Q: The target is a lipid/polyisoprenoid-binding YceI-like domain-containing protein from unclassified Elusimicrobiota.

Target sequence: MRKTLRLSLVIWFGAVCGAAADEDLSDRFRAVGAQVRQAAVDLGTIRVQGENNGGYRVSLTVSADRVRGETNGGYPVDLALSREAGSCRVTGRMLGGYPVDAVLTSGRVSGRTMGGYPLKLELKDGRLSGVAKAYEVSLMLDGLGAAGMGVGSFRVRLAMSAPLDDCQFVAVALAVLHRH

Starting minibinder: SEALEREAERFFRSLASRAISALERNAGRLGSSQAIYDYADALVDEKEPEFRRFERRYKAAKRQ

Computed backbone of the complex, before any changes:
Amino acid sequence: MRKTLRLSLVIWFGAVCGAAADEDLSDRFRAVGAQVRQAAVDLGTIRVQGENNGGYRVSLTVSADRVRGETNGGYPVDLALSREAGSCRVTGRMLGGYPVDAVLTSGRVSGRTMGGYPLKLELKDGRLSGVAKAYEVSLMLDGLGAAGMGVGSFRVRLAMSAPLDDCQFVAVALAVLHRH
Amino acid sequence: SEALEREAERFFRSLASRAISALERNAGRLGSSQAIYDYADALVDEKEPEFRRFERRYKAAKRQ
Repeated sequence: MRKTLRLSLVIWFGAVCGAAADEDLSDRFRAVGAQVRQAAVDLGTIRVQGENNGGYRVSLTVSADRVRGETNGGYPVDLALSREAGSCRVTGRMLGGYPVDAVLTSGRVSGRTMGGYPLKLELKDGRLSGVAKAYEVSLMLDGLGAAGMGVGSFRVRLAMSAPLDDCQFVAVALAVLHRH
Repeated sequence: SEALEREAERFFRSLASRAISALERNAGRLGSSQAIYDYADALVDEKEPEFRRFERRYKAAKRQ
């Protein structure tokens, strides 16, 4: 598309004499906005620490739209949370690269984890329970703590620096209830 | 000029510092991560008129 690139060049060329000064200051104001937003991310980040899979380290950071860190003693977790009216979708990778795609709607979690295994869980009164990878699993949230049983009946025990909402809790649960 | 650029650097550093300080003071009263993010956006929006006033002065000084 010749006109799209050339139109951009004409705008840049016609604006360079004035826009270079304007762009520089506008860029610097945008950088202020980015700094303030990063500070908000830092302040709104919840730390989750504990053990899963028979005593292996869990260390996660949780924001409104992301869960990152490690579970099972060092396996990477990077999950994105997408929120729409009445639902939350969790996508990304855990356990060093296994895909996750799950949806929370009306207290029900469905989707796939760990190479395509089906996932069916229910969230009720702070307890997430059901079937993952053909095993019964559960995680009970109680204040700033959580405890439960993962795939293959391993124990999970967590502490959080602040309360998790339902979407965040589901994402953390997916990462800690599975093992490699 | 160097003086004008040094003034601009101070201005943007001050804008950021003031907004971040306000955010830090109020974060504990906000009930969620999303509320903190929304407040941060509002703080930046509140600074835009001050930025536009500085921008006009900067452009005027540079036209000499």

Every structure and every shift in binding here is a computed prediction, unconfirmed by measurement.

Judge the binder mutant with V44→A and R52→G: does binding to the target drop?

A: No, it is predicted to hold steady, and the starting design remains the running best. On binder helix 2, V44 rests against target F29, G33 and V36, whereas alanine only grazes F29 and G33. Binder A40 now meets target V36, which may compensate. R52 only brushes target S26, so glycine gives up little contact.

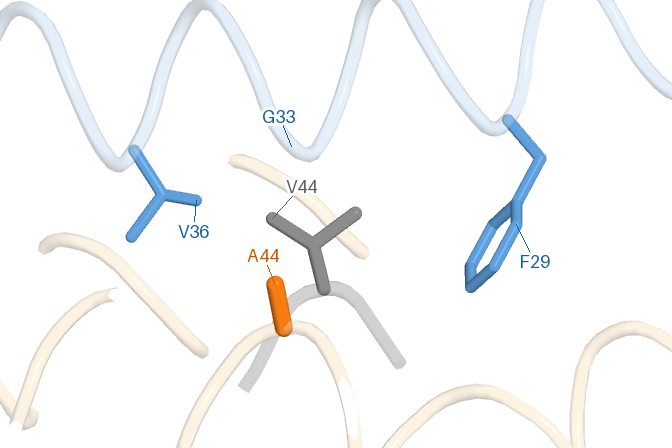
V44→A beside target F29, G33 and V36, with the old side chain gray, the new one orange and target residues blue. Throughout, dashed lines are the polar contacts of just the one model drawn; the text follows the consensus of the predictions, so the two can differ.

Q: Would F12→L with A16→T make this binder worse or better?

A: Neither, by prediction, so they are not kept. On helix 1, the F12 ring spans target L25, R28, F29 and V32, while the smaller leucine reaches only R28 and V32. Threonine moves position 16's contact from target V32 to Q35, and binder K59 loses its salt bridge to target D22. The changes could each be harmless, or could offset one another.

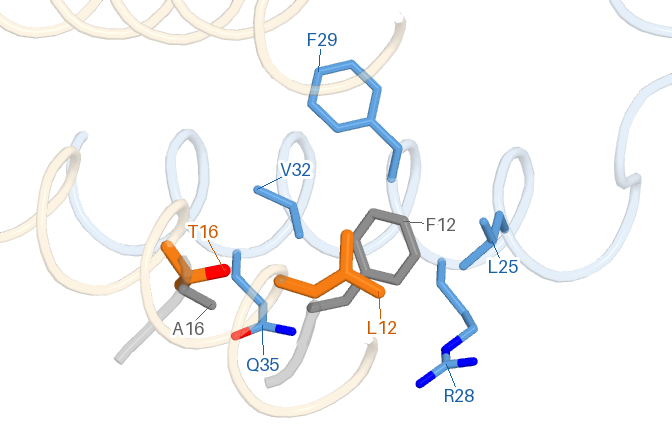
F12→L and A16→T with target L25, R28, F29, V32 and Q35.

Q: How would binding shift if the binder took on A16→T and D41→N?

A: It is predicted to strengthen, and this becomes the running best. Position 16 again trades target V32 for Q35, a polar neighbor that may suit threonine. On helix 2, neutral N41 hydrogen-bonds to target R37 in place of aspartate's salt bridge. Among other shifts, binder S33 gains a hydrogen bond to target Q168, and binder A40 meets target V36. This mutant alone cannot say which change helps.

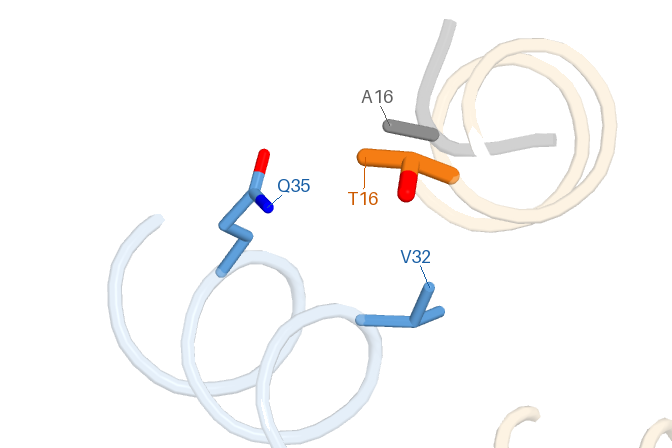
A16→T with target V32 and Q35.

Q: Does I20→Q with I36→F improve binding?

A: No, modelled binding is worse, so both are dropped. On helix 1, I20 covers target V36 and A39, but polar glutamine keeps only A39. On helix 2, phenylalanine retains isoleucine's contacts with target A40 and L43 and adds G44. However, binder L23 and A27 lose target L43, suggesting that the ring displaces its neighbors.

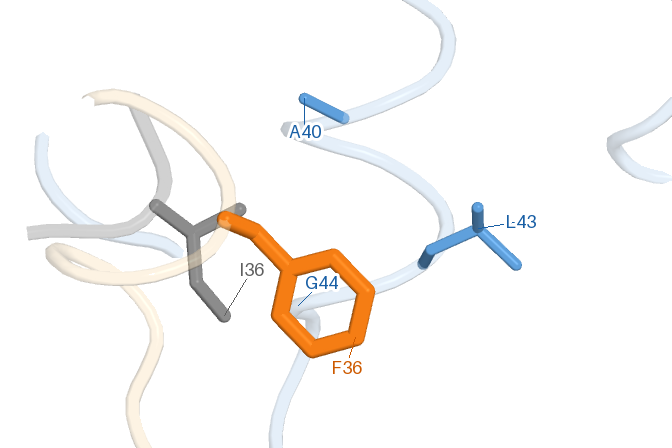
I36→F with target A40, L43 and G44.

Q: Judge I36→H with K59→L: does binding drop?

A: Yes, it is predicted to drop, and the running best stands. Like phenylalanine, histidine extends to target G44 while binder L23 loses target L43. A polar ring may sit poorly on this hydrophobic patch. Near the end of helix 2, leucine reaches target A21 where K59 has no stable partner, but the pair still comes out behind.

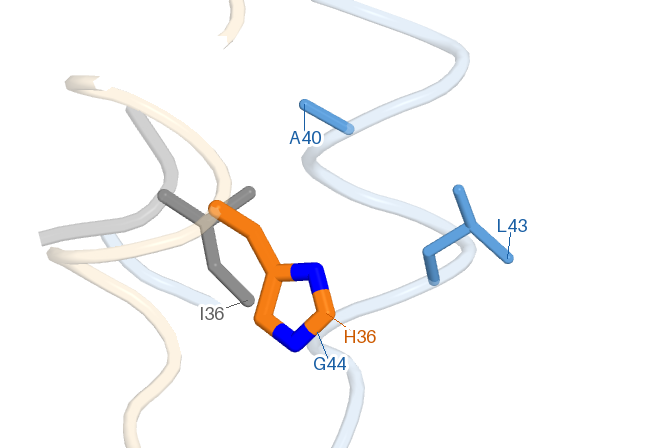
I36→H with target A40, L43 and G44.

Q: Would Q34→E with A40→V make the binder worse or better?

A: Worse, according to the prediction, so neither stays. Both lie on helix 2. Q34 hydrogen-bonds to target R83, and glutamate makes no lasting contact despite its complementary charge. Valine adds target R37 to alanine's contact with V36, but binder S33 loses its hold on target G44 and A64. The extra bulk may lever the start of the helix away.

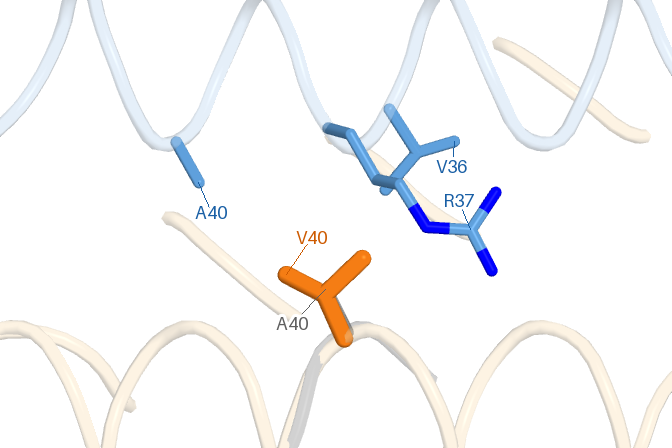
Binder A40→V with target V36, R37 and A40, the old binder overlaid on the new pose.

Q: How would binding shift with A19→F and K59→N?

A: It is expected to stay about level, leaving the running best unchanged. On helix 1, phenylalanine adds target V32 to alanine's contact with V36, and helix 2 gains contacts with target L25 and S26. Meanwhile, binder T16, I20 and A40 lose target Q35, A39 and V36, respectively, so gains and losses may cancel. Neither residue at 59 has a stable partner.

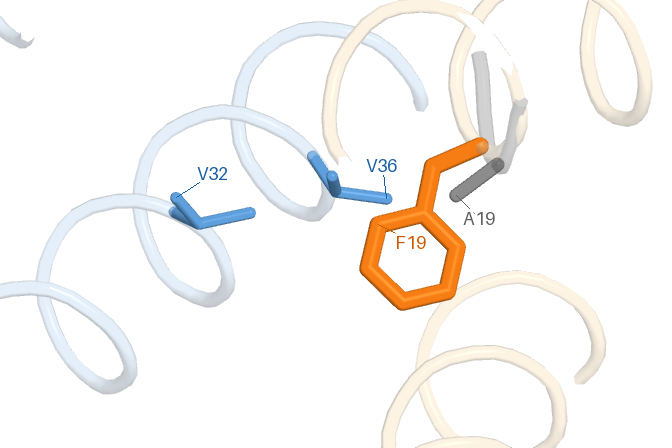
A19→F with target V32 and V36, the old binder overlaid on the new pose.

Q: Does T16→A with I36→L improve binding?

A: No, predicted binding worsens, so T16 and I36 stay. Alanine returns from target Q35 to V32. Leucine meets target A40 and L43 just as isoleucine does, though binder A27 loses L43. Either the missing threonine or leucine's different branching could be responsible.

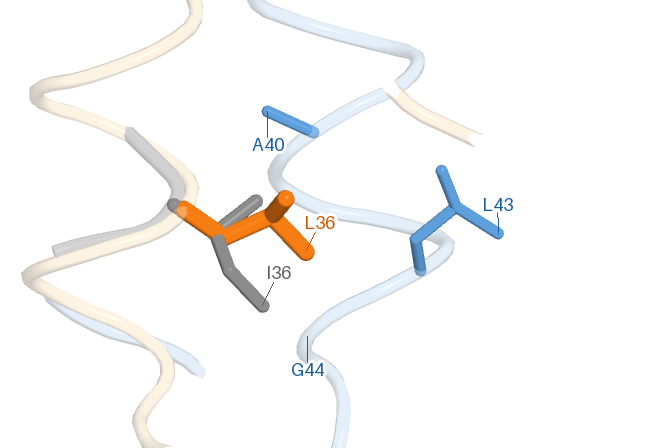
I36→L with target A40, L43 and G44.

Q: Judge E24→F with N41→W: does binding drop?

A: Yes, computed binding drops, and the pair is set aside. Position 24, on helix 1, lies against target L43 with either side chain. Tryptophan leans on target R37 without asparagine's hydrogen bond, and binder A27 loses target L43. The arginine may prefer a polar partner, although the effect of F24 cannot be separated.

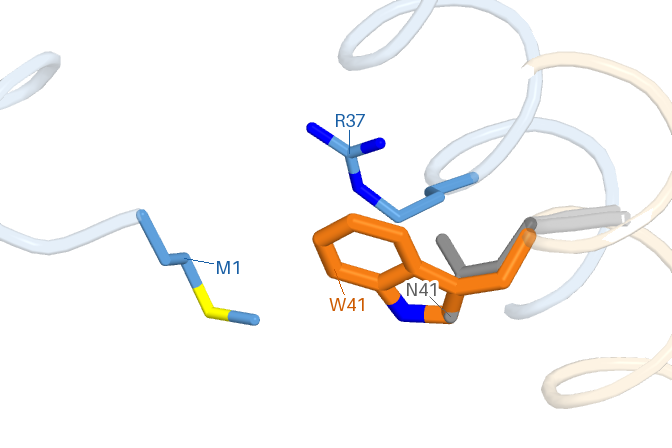
N41→W with target M1 and R37.

Q: Would Q34→R with A40→L make the binder worse or better?

A: Far worse, by prediction, and neither is kept. The mutant cannot be placed reliably on the target, so its contacts are unknown. In the running best, binder A40 sits against target V36, where leucine may not fit. Arginine at 34 would also put a positive charge near target R83, glutamine's hydrogen-bond partner.

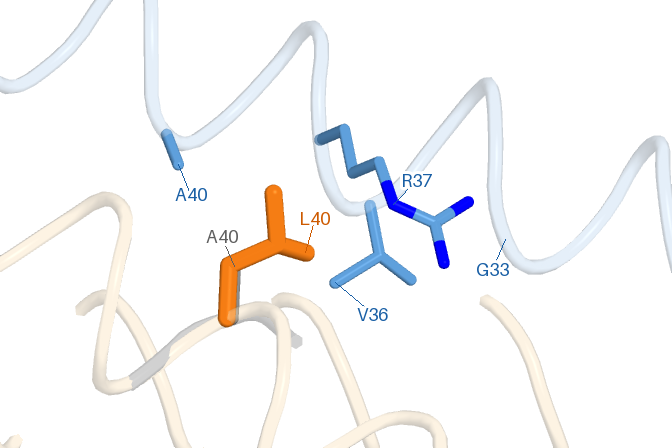
Binder A40→L with target G33, V36, R37 and A40, the mutant overlaid on the earlier design's pose.

Q: How would binding shift with F51→I and K62→L?

A: It is predicted to stay much the same, so the running best holds. On helix 2, F51 bridges target L25 and F29, while isoleucine keeps only F29. Position 62 just skims the target either way. Binder L15 and E48 lose target F29, but binder Y58 gains target A21 and K59 forms a salt bridge with target D22, perhaps making up the difference.

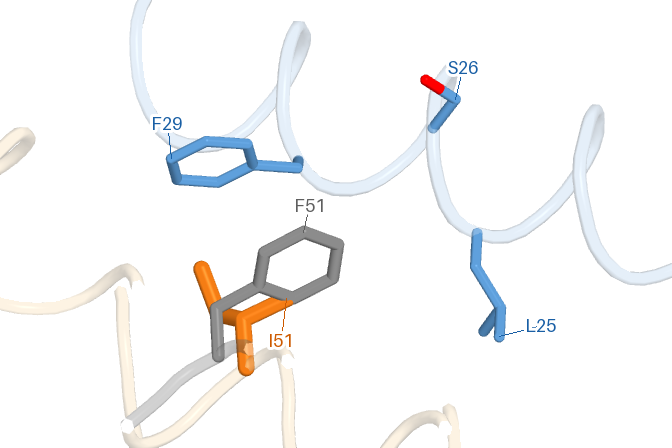
F51→I with target L25, S26 and F29.

Q: Does giving the binder E9→F and A40→L improve binding?

A: No, predicted binding is far worse, and both are discarded. Again there is no trustworthy bound structure. E9, on helix 1, only grazes target R28, so suspicion falls on leucine replacing the alanine beside target V36. Each mutant with valine or leucine at binder position 40 loses ground, suggesting little room there, though each carries another change too.

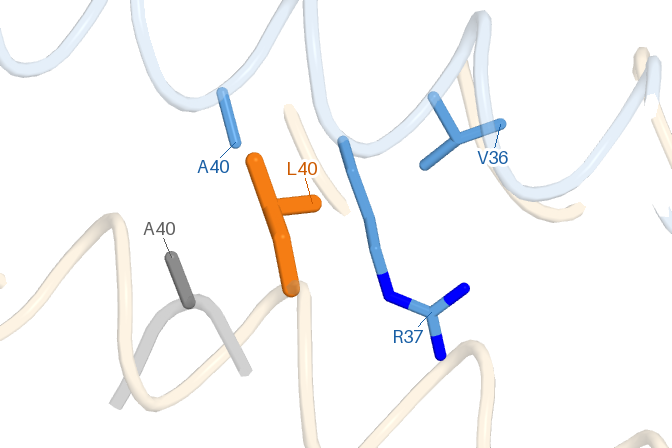
Binder A40→L with target V36, R37 and A40.

Q: Judge Y37→Q with V44→I: does binding drop?

A: No, it is predicted to climb, and both helix 2 changes join the running best. Isoleucine keeps valine's contacts with target F29, G33 and V36 and, being a carbon larger, also reaches R37. Y37 lies against target R37 and V41, whereas glutamine only brushes target A40, V41 and A64. Fuller hydrophobic packing at 44 is a plausible explanation, but removing the tyrosine may also help.

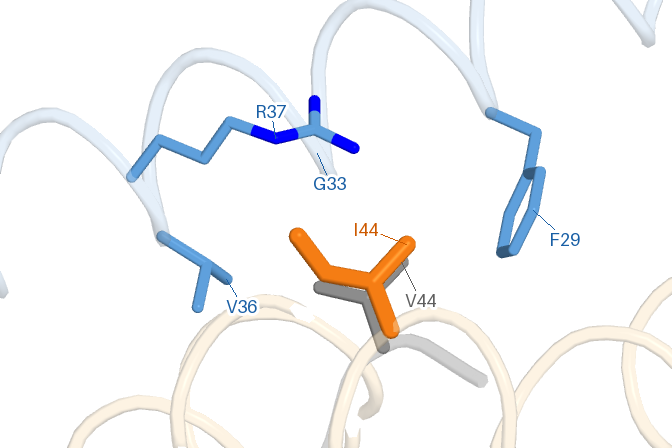
V44→I with target F29, G33, V36 and R37.

Q: Would A8→W with Q34→M make the binder worse or better?

A: Neither, as modelled, so they are not carried forward. On helix 1, A8 hardly reaches target R28. Tryptophan covers both it and target L25, but binder E5 loses its salt bridge to R28. Methionine keeps glutamine's contact with target A64 and lies along R83 instead of hydrogen-bonding to it. Added packing may roughly repay the lost polar interactions.

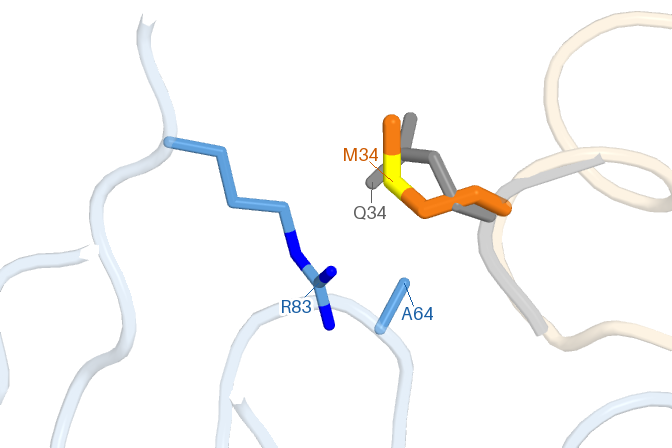
Q34→M with target A64 and R83.

Q: How would binding shift with N41→D and K62→A?

A: No real shift is predicted, and the running best stays. Aspartate turns the hydrogen bond to target R37 back into a salt bridge, while alanine removes the salt bridge that K62 now makes with target D22. Position 41 seems to accept either polar residue. That hints, without proof, that T16 matters more in the earlier gain from A16→T with D41→N.

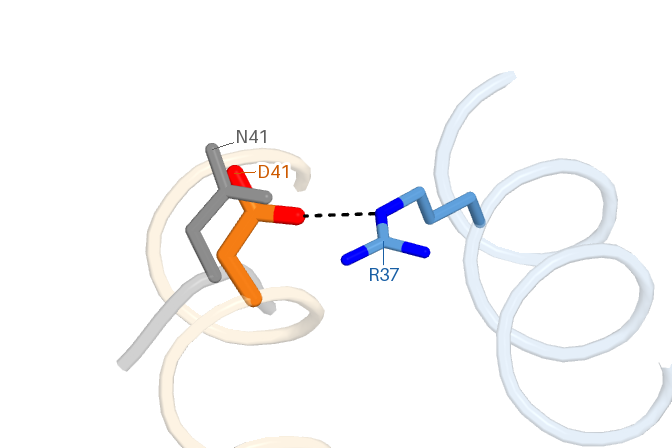
N41→D with target R37.

Q: Does T16→N with S33→V improve binding?

A: No, it is predicted to make binding far worse, so neither is kept. At the start of helix 2, S33 hydrogen-bonds to target Q168 and the backbone of target G44. Valine still touches target G44 and A64, but it has no hydroxyl and those bonds vanish. Asparagine replaces threonine's packing against target Q35 with a hydrogen bond and adds V32, while binder E24 loses target L43. Losing the serine looks the likelier cause.

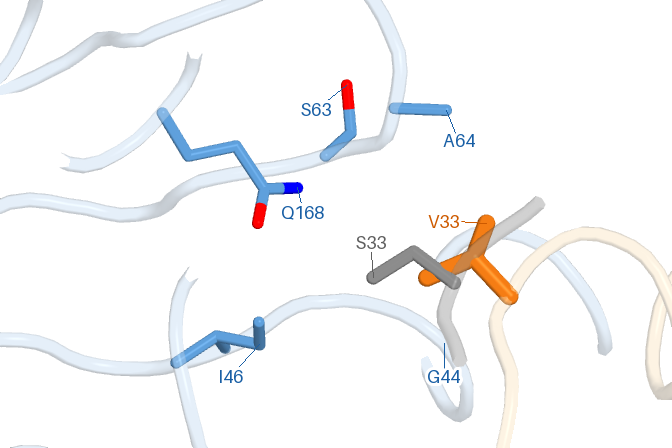
S33→V with target G44, I46, S63, A64 and Q168.

Q: Judge E9→S with K62→A: does binding drop?

A: No, computed binding holds steady, and the running best is unchanged. Serine hydrogen-bonds to target R28, which E9 only skims. Alanine again gives up the salt bridge to target D22, and binder I44 loses target F29. With K62→A tolerated in both pairings, that bridge appears dispensable.

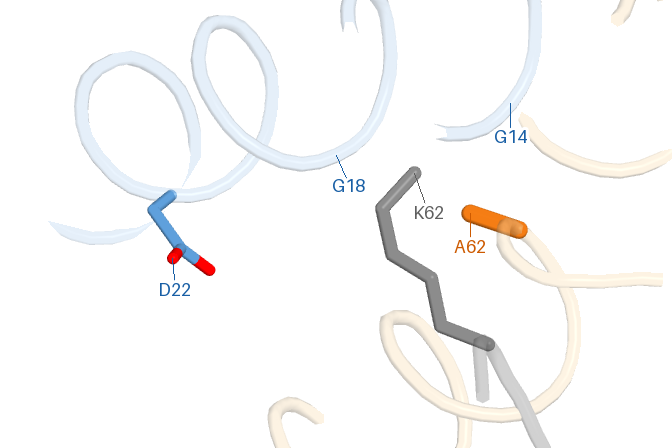
K62→A with target G14, G18 and D22.

Q: Would E9→W with S33→A make the binder worse or better?

A: Far worse, the prediction says, and both are dropped. Tryptophan, like glutamate, only grazes target R28. Alanine stays against target G44 and A64 but loses serine's hydrogen bonds. Because small alanine and larger valine both accompany large losses, the missing hydroxyl is a better explanation than crowding. Harm from an aromatic residue at 9 cannot be excluded, though.

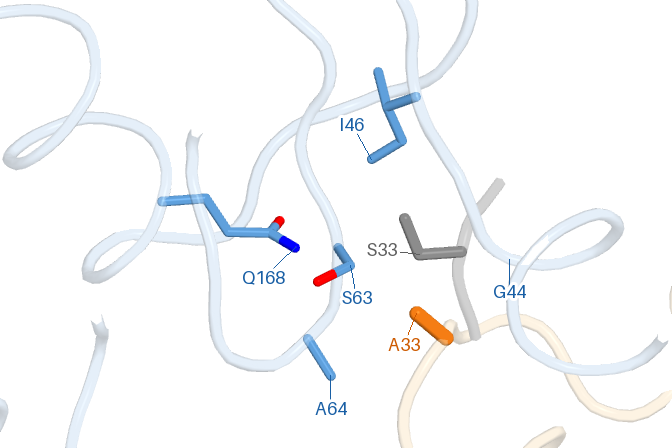
S33→A with target G44, I46, S63, A64 and Q168.

Q: Which design is best overall?

A: The one carrying A16→T, Y37→Q, D41→N and V44→I. It is predicted to bind far better than the start, with a confidently modelled interface.

Final sequence: SEALEREAERFFRSLTSRAISALERNAGRLGSSQAIQDYANALIDEKEPEFRRFERRYKAAKRQ

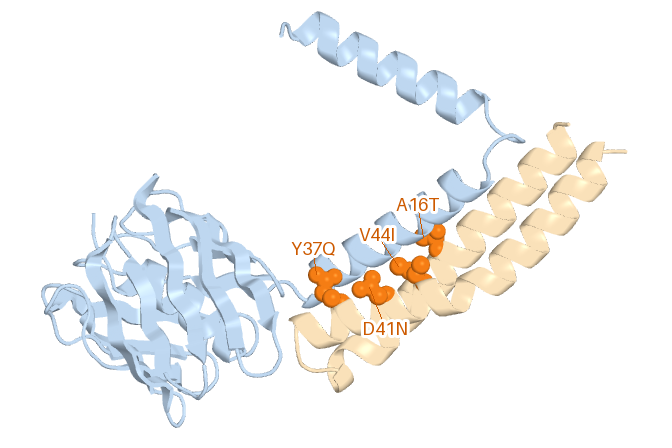
The whole final complex, with the target pale blue, the binder pale orange and side chains that differ from the start as orange spheres.

Q: What does this target want from a binder?

A: The predictions favor two helices laying hydrophobic side chains along the target's helical face from L25 to L43. Binder F12, L15, A19, I20 and L23 supply one side, and I36, I44 and F51 the other. Fit seems to count for more than bulk: the favored design has isoleucine at 36 and 44 and a small alanine at 40.

They also favor well-placed polar groups, above all serine at 33 for its hydrogen bonds to the target's G44 backbone and Q168. Threonine at 16 faces target Q35, asparagine or aspartate at 41 pairs with target R37, and glutamine or methionine at 34 meets target R83. Binder positions 8, 12, 19, 51 and 62 look more forgiving.

Because the changes come in pairs, these preferences are inferences. On that footing, the predictions argue against removing the hydroxyl at binder position 33, enlarging 40, putting a ring or leucine at 36, placing a charge at 34, or using tryptophan at 41.